Substitutions in a nanobody against a sugar transferase

The surface that this nanobody covered on its target, a sugar transferase, took in a helix near the start of the chain, the beginning of the next helix, and a basic loop farther along. Exposed hydrophobic side chains lay there among polar and charged ones.

Target sequence: MDFLNLTNKLKKHYSYETIKKIRINKMVPSFKKQIEFKKLYGIPHEFWVDVRSNLINIPKRGRKRKDRE

Starting nanobody: EVQLQASGGGLVQAGGSLRLSCAASGRTSSIYIMAWFRQAPGKEREFVTAIFWSKGYTSYTDSVKGRFTISRDNAKNTVYLEMNSLKPEDTAVYYCATTTSDDAALIVFAPGKLYWGQGTQVTVSS

In silico complex, binder last:
């Protein structure tokens, strides 16, 4: 599952800051929520064991080519 | 300021194919990510797919995975959406959108802060 796909699904359920914590394994949805997400999105319970390792296409923040002109 | 022009919509039979284009002009060197959204009659505008400008990473909503392909032509500042195996539920106005922010989550969290193109109608008949 890619970064934007997960973020787009979770935005209706959690704040931007909470989703950041979920993506790096600092928060896990409750088991009741995981049941809901399995029904809504087909996300298996084992996905939540290590979200950070299961995400692909995570954009790196930092130096970008930004031309001021 | 970035201006976007979407084109390529039309009427197609179910199972058919279409290719959409989104051409960017203006301050295109600042573009970070380009995305496609769609809005069916009576529904909210929804995220479809995106491509990252420098790395070429892609994202797809589940309903279009394996059927739609996003690509970029750097020389033309243009993004394409190849739509195959079209279904009547794909009927919508398709919009391209972009941000110059390096926060990719804004594509889905803050659509009001994006630069938007005018839409192109896709109609898939059964």
């Amino acid at each position: 599952m890619d970064f934007l796909n997960l973020t787009n699904k979770l935005k209706k359920h959690y704040s931007y800051e909470t989703i950041k914590k979920i993506r790096i394994n600092k928060m896990v949805p409750s088991f009741k929520k995981q049941i809901e997400f399995k029904k809504l999105y087909g996300i298996p319970h084992e996905f939540w064991v290590d979200v950070r390792s299961n995400l692909i296409n995570i954009p790196k923040r930092g130096r970008k080519r930004k031309d001021r002109e | 300021e970035v201006q976007l022009q979407a084109s390529g919509g039309g009427l197609v039979q179910a199972g058919g194919s279409l290719r959409l284009s989104c051409a960017a002009s203006g301050r295109t060197s600042s573009i970070y990510i380009m995305a496609w959204f769609r809005q069916a009659p009576g529904k909210e505008r929804e995220f479809v797919t995106a491509i990252f400008w420098s790395k070429g990473y892609t994202s797809y909503t589940d309903s279009v995975k394996g059927r739609f392909t996003i690509s970029r032509d750097n020389a033309k500042n243009t993004v394409y959406l190849e739509m195959n195996s079209l279904k009547p539920e794909d009927t919508a106005v398709y919009y391209c959108a972009t941000t110059t922010s390096d926060d990719a989550a804004l594509i889905v969290f803050a659509p009001g802060k994006l630069y938007w193109g005018q839409g192109t109608q896709v109609t898939v008949s059964s």

Residues are numbered sequentially along each chain, not by an antibody convention. All structures and binding effects described here were predicted by computation, and none was measured.

The first round put arginine in place of Ser30, a CDR1 residue with no stable hold on the target. The calculation was indifferent. Arginine found no lasting partner either, and the starting design remained the running best.

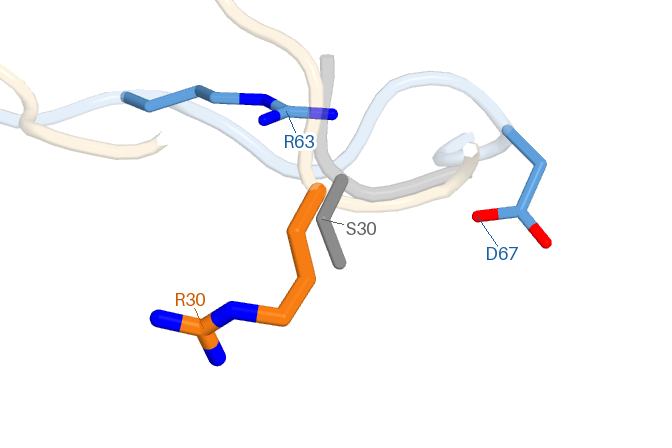
Arginine in place of Ser30 with target Arg63 and Asp67, showing the old side chain in gray, the new in orange and target residues in blue. Each close-up shows one of several predicted models, with close polar atoms joined by dashes; the discussion ignores those that don't recur across predictions.

Next came alanine in place of Ser59 in CDR2, where serine hydrogen-bonded to target Asp2 and lay against Leu4. This was disfavored. Alanine touched both residues but could not make the hydrogen bond, a loss that probably outweighed new contacts elsewhere with the target's tail.

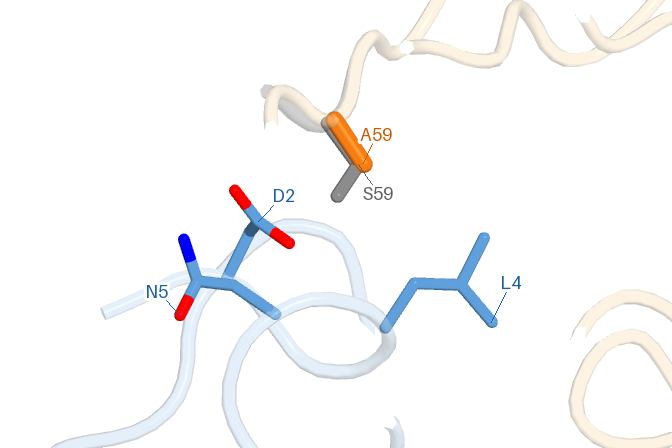
Alanine in place of Ser59, with target Asp2, Leu4 and Asn5.

The third round combined asparagine in place of Lys55 in CDR2 with glutamate in place of Phe109 in CDR3. Lys55 had no regular partner, whereas Phe109 nestled among target Thr7, Lys11, Ser15, Tyr16 and Ile19. The calculation strongly disfavored the pair and gave no reliable binding arrangement. Burying a charge where the ring had been was the likely cause, although the substitutions were not separated.

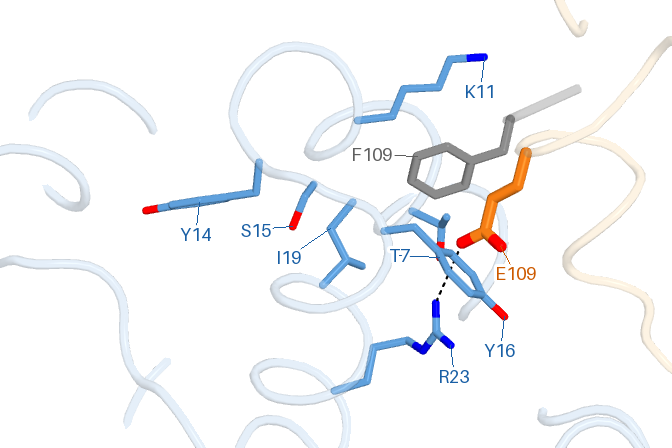
Glutamate in place of Phe109, with target residues including Thr7, Lys11, Tyr16 and Ile19.

Glutamate in place of Tyr57 in CDR2 was then paired with leucine in place of Val108 in CDR3. The tyrosine rested on target Asn57, while the valine touched target Thr7 and Asn8 and hydrogen-bonded through its backbone to Lys11. The result was about level with the running best, which stayed. Glutamate kept the Asn57 contact, and leucine reached target Leu4 but lost the backbone bond, perhaps an even trade.

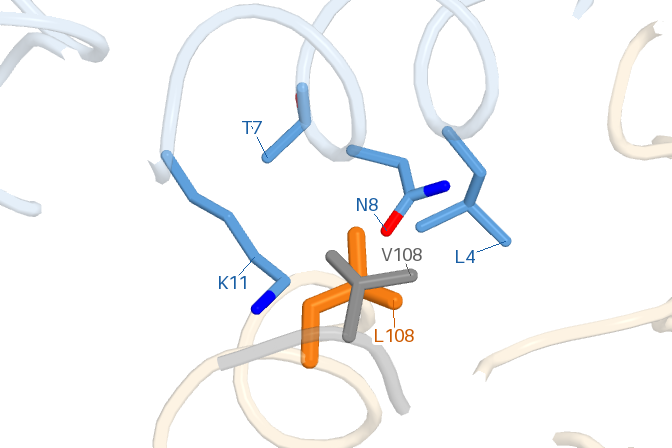
Leucine in place of Val108, with target Leu4, Thr7, Asn8 and Lys11.

The fifth round tried tyrosine in place of Asp103, a CDR3 residue that hydrogen-bonded to target Tyr16 and lay against both it and Arg61. It was heavily disfavored, and the nanobody could not be placed with confidence. A small acid beside an arginine presumably suited this spot better than a bulky ring.

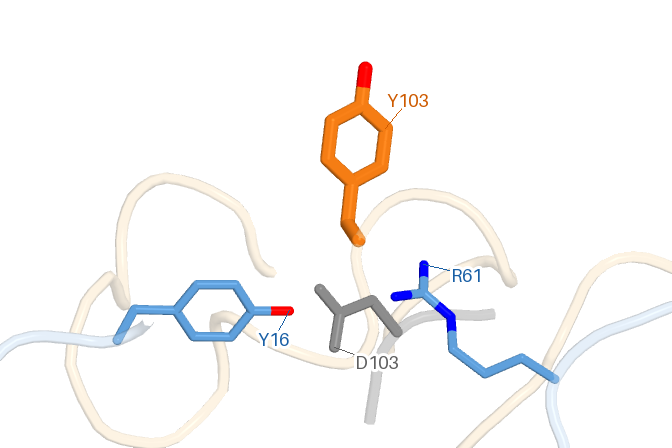
Tyrosine in place of Asp103, overlaid on the earlier design's pose, with target Tyr16 and Arg61.

Arginine in place of Phe52 in CDR2 came together with aspartate in place of Ala105 in CDR3. Phe52 had covered target Leu4 and Pro59, and Ala105 had met target Tyr16. The calculation disfavored this by a wide margin, yielding no trustworthy complex. Both substitutions put charge into nonpolar contacts, so either could have been responsible.

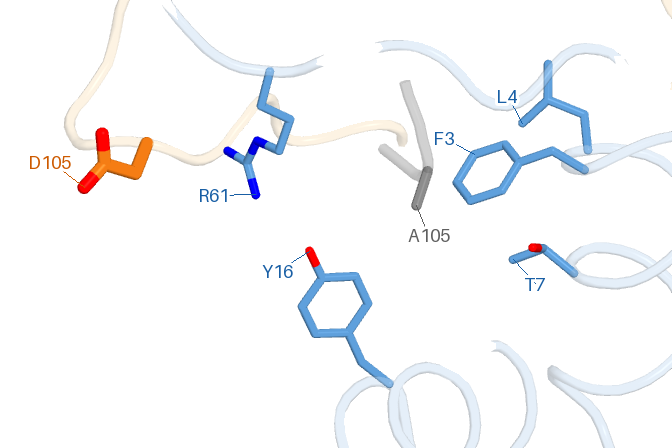
Aspartate in place of Ala105, overlaid on the earlier design's pose, with target residues including Thr7 and Tyr16.

The seventh round put aspartate in place of Ser30, the unengaged CDR1 serine. It was neither favored nor disfavored and was not kept. Its backbone hydrogen-bonded to target Arg68, apparently to little benefit.

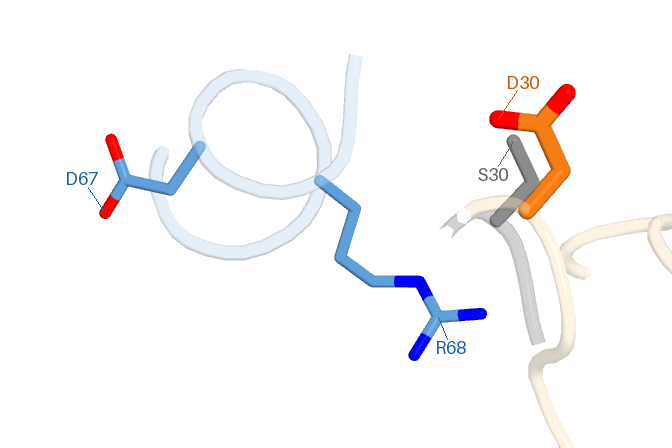
Aspartate in place of Ser30, with target Asp67 and Arg68.

Serine in place of Tyr32 in CDR1 was tested with methionine in place of Val108. Tyr32 only grazed target Pro59, Lys60 and Lys64, while Val108 sat on the target's first helix. The calculation saw little difference, and the running best stood. Ser32 made no lasting contact. Methionine, like leucine, reached target Leu4 and lost the bond to Lys11, while the nanobody's Phe47 left Leu4. Extra bulk seemed merely to redistribute contacts.

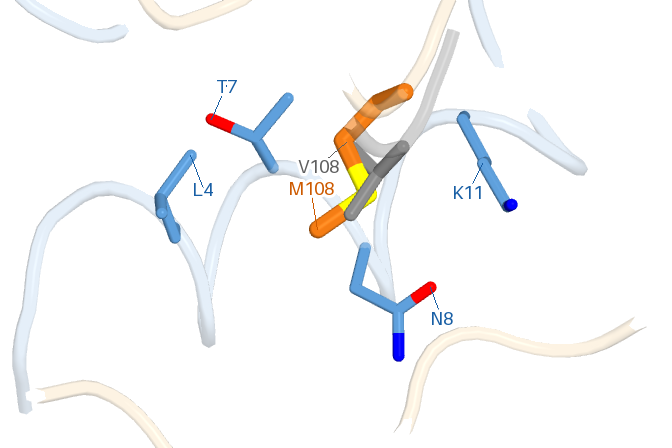
Methionine in place of Val108, with target Leu4, Thr7, Asn8 and Lys11.

The ninth round introduced aspartate in place of Ser59, the hydrogen-bond partner of target Asp2. It was strongly disfavored. No dependable complex emerged, plausibly because the neighboring carboxylates repelled each other.

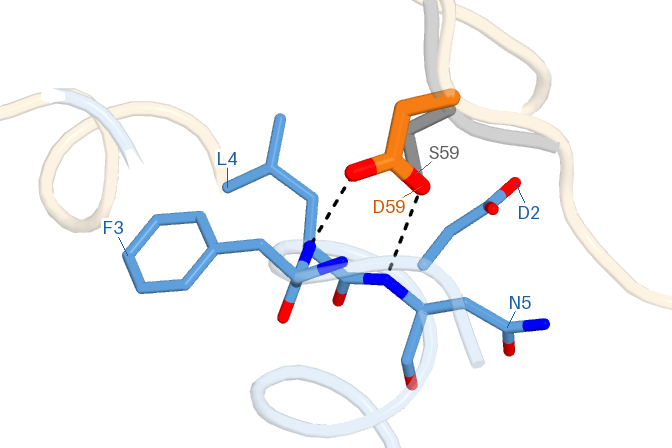
Aspartate in place of Ser59, with target Asp2, Phe3, Leu4 and Asn5.

Then came tyrosine in place of Ser54, a CDR2 residue without a consistent target contact. The calculation favored it, and it became the running best. Tyrosine lay against target Arg68 and hydrogen-bonded to it, although the nanobody's Phe47 lost touch with Leu4. The ring probably spanned a gap that serine could not, offering a flat face well suited to arginine.

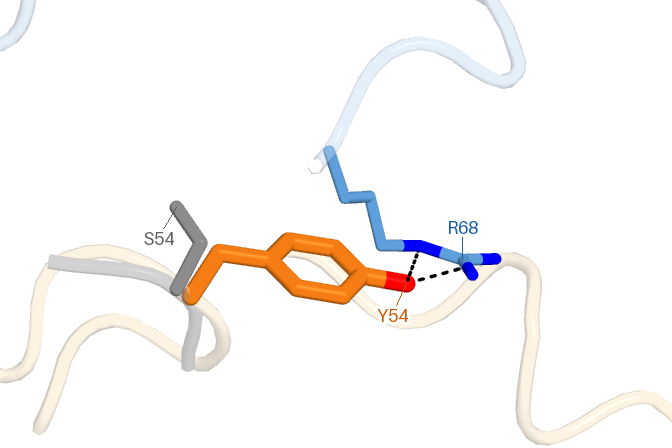
Tyrosine in place of Ser54, with target Arg68.

With Tyr54 carried forward, aspartate in place of Ser59 came up again. The serine now hydrogen-bonded to the backbone of target Asn5 as well as engaging Asp2 and Leu4. The substitution was sharply disfavored and again left the binding arrangement unresolved, consistent with the same charge repulsion.

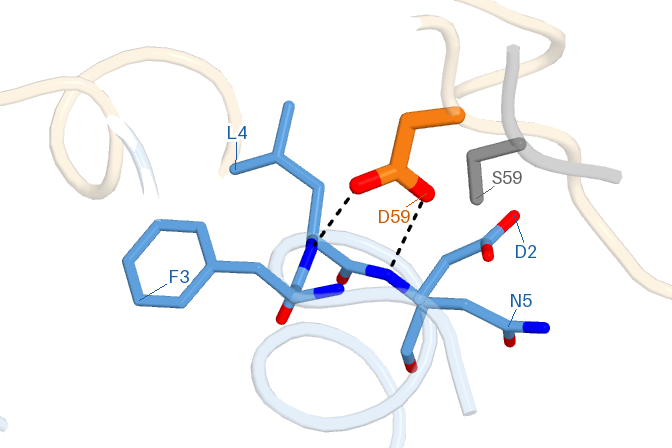
Aspartate in place of Ser59, with target Asp2, Phe3, Leu4 and Asn5.

The twelfth round put tryptophan in place of Tyr54 and arginine in place of Tyr57, whose target partners had been Arg68 and Asn57 respectively. The calculation had no clear preference, so both tyrosines stayed. Tryptophan lay against target Arg65, Lys66 and Glu69, with a backbone hydrogen bond to Glu69, and arginine kept the Asn57 contact. These and other gains may have been offset by the hydrogen bonds that Ser59 and Asp62 lost to target Asn5.

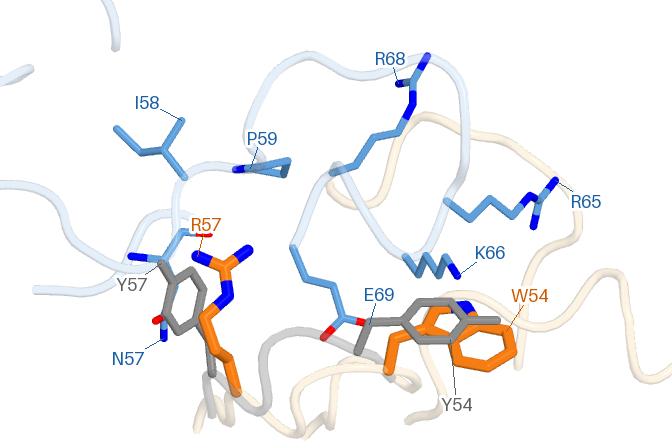
Tryptophan in place of Tyr54 and arginine in place of Tyr57, with target residues including Asn57, Arg65, Arg68 and Glu69.

Asparagine in place of Ser29 altered a CDR1 residue that just brushed target Arg68. The outcome was essentially neutral, and serine was retained. Asparagine settled on no partner, as might be expected at the rim of the interface.

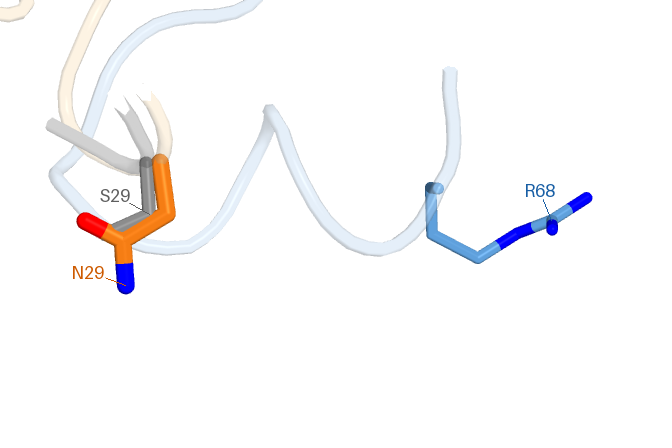
Asparagine in place of Ser29, with target Arg68.

The fourteenth round brought histidine in place of Tyr57 and asparagine in place of Ser59. Tyr57 had touched target Asn57, and Ser59 had engaged target Asp2, Leu4 and Asn5. The pair was favored by the calculation and joined Tyr54 in the running best. Histidine lay along target Asn57, Ile58 and Pro59. The new asparagine touched target Asp2 and Leu4 and hydrogen-bonded to the backbones of Phe3, Leu4 and Asn57. A neutral amide can donate hydrogen bonds, unlike the side chains of alanine or aspartate, and here it bridged the target's helix and loop. That may explain the gain, but its share could not be separated from histidine's.

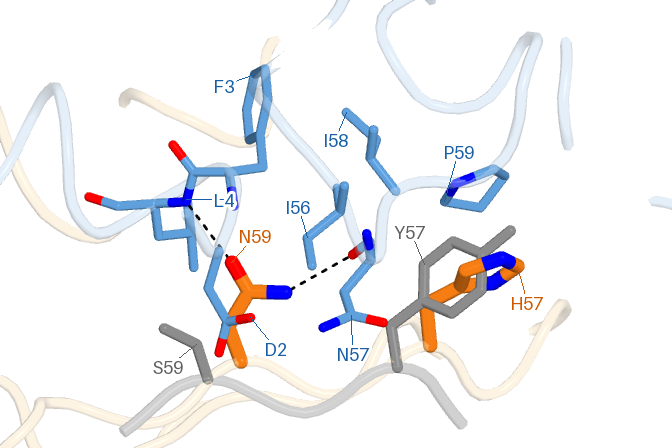
Asparagine in place of Ser59 and histidine in place of Tyr57, with target residues including Phe3, Leu4, Asn57 and Pro59.

Glutamine in place of Tyr54 followed. By now the tyrosine rested on target Arg68 without the hydrogen bond. The calculation strongly disfavored the change. Glutamine held no steady contact, and CDR3 lost packing against target Leu4, Thr7 and Tyr16. Taken with the serine and tryptophan variants, this suggested that aromatic surface mattered more here than a polar tip.

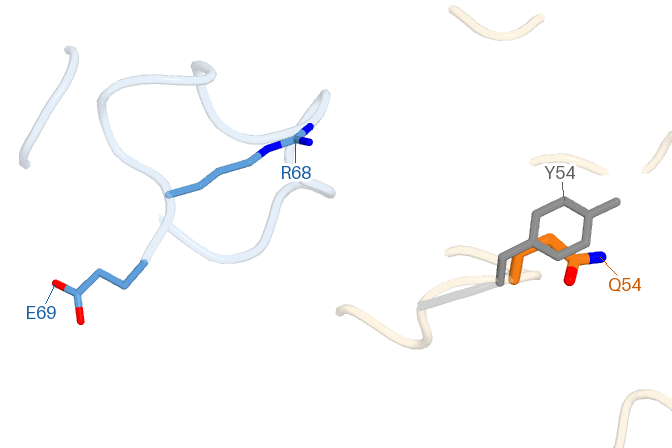
Glutamine in place of Tyr54, with target Arg68 and Glu69.

The sixteenth round tested valine in place of Phe109, still seated among target Thr7, Lys11, Ser15, Tyr16 and Ile19. It was heavily disfavored. Valine reached only Tyr16, so hydrophobicity was apparently insufficient without the size to fill the site.

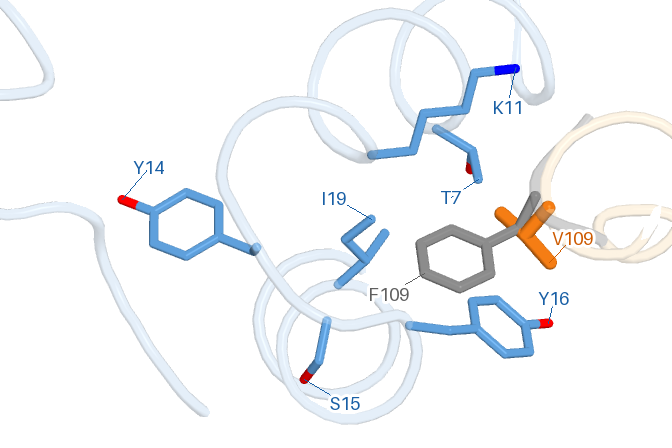
Valine in place of Phe109, with target residues including Thr7, Lys11, Tyr16 and Ile19.

Next was alanine in place of Ile33, a CDR1 residue in only glancing contact with target Leu4. Favored by the calculation, it became the running best. Alanine had no stable contact itself, but the nanobody shifted. Its Tyr32 hydrogen-bonded to the backbone of target Lys60, and its Phe52 regained Leu4. Some CDR2 contacts with target Ile58 and Pro59 were lost, and the nanobody's Lys55 approached the like-charged Lys60. Removing bulk may have let the loops settle, though the contacts alone did not clearly explain the gain.

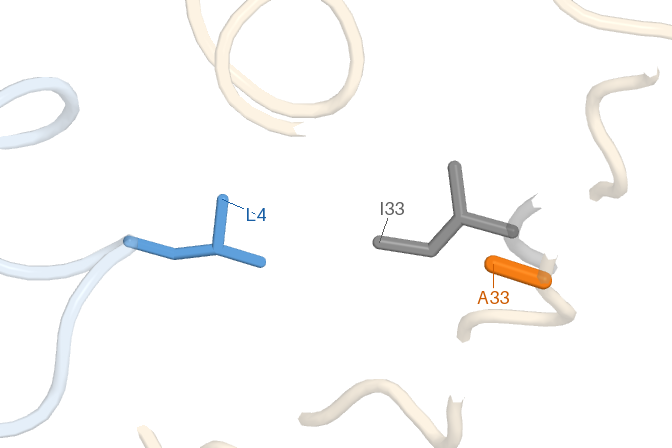
Alanine in place of Ile33, with target Leu4.

The best design overall carried Ala33, Tyr54, His57 and Asn59. The calculation favored it far above the start and modelled its interface with confidence.

Final nanobody: EVQLQASGGGLVQAGGSLRLSCAASGRTSSIYAMAWFRQAPGKEREFVTAIFWYKGHTNYTDSVKGRFTISRDNAKNTVYLEMNSLKPEDTAVYYCATTTSDDAALIVFAPGKLYWGQGTQVTVSS

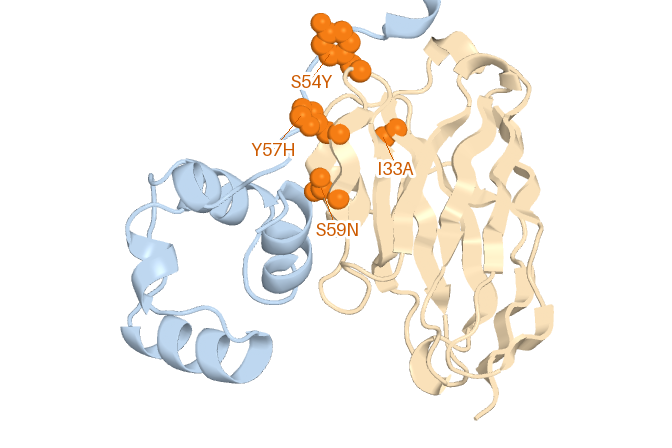
The whole final complex, with the target pale blue, the nanobody pale orange and side chains that differ from the start as orange spheres.

Against this target, the predictions favored a CDR3 with a large aromatic side chain at 109, between the target's helices, and a small acid at 103, beside target Tyr16. Nonpolar residues at binder positions 52 and 105 appeared preferable to charged ones, though they were changed only together. In CDR2, the predictions favored a neutral hydrogen-bond donor at 59, best as asparagine accompanied by histidine at 57. They also favored an aromatic residue at 54, where tyrosine ended up against target Lys60 and Arg65, and the small alanine at 33 in CDR1. The framework added salt bridges that were never varied, from Glu44, Asp62 and Lys65 to target Lys12, Lys9 and Asp2 respectively.

The substitutions tried at binder positions 29 and 30 brought no predicted benefit, nor did the pairs that enlarged 108. The predictions argued most strongly against an acid facing target Asp2, a bulky ring at 103, loss of the ring at 54 or 109, and combinations that put charge into the nonpolar contacts.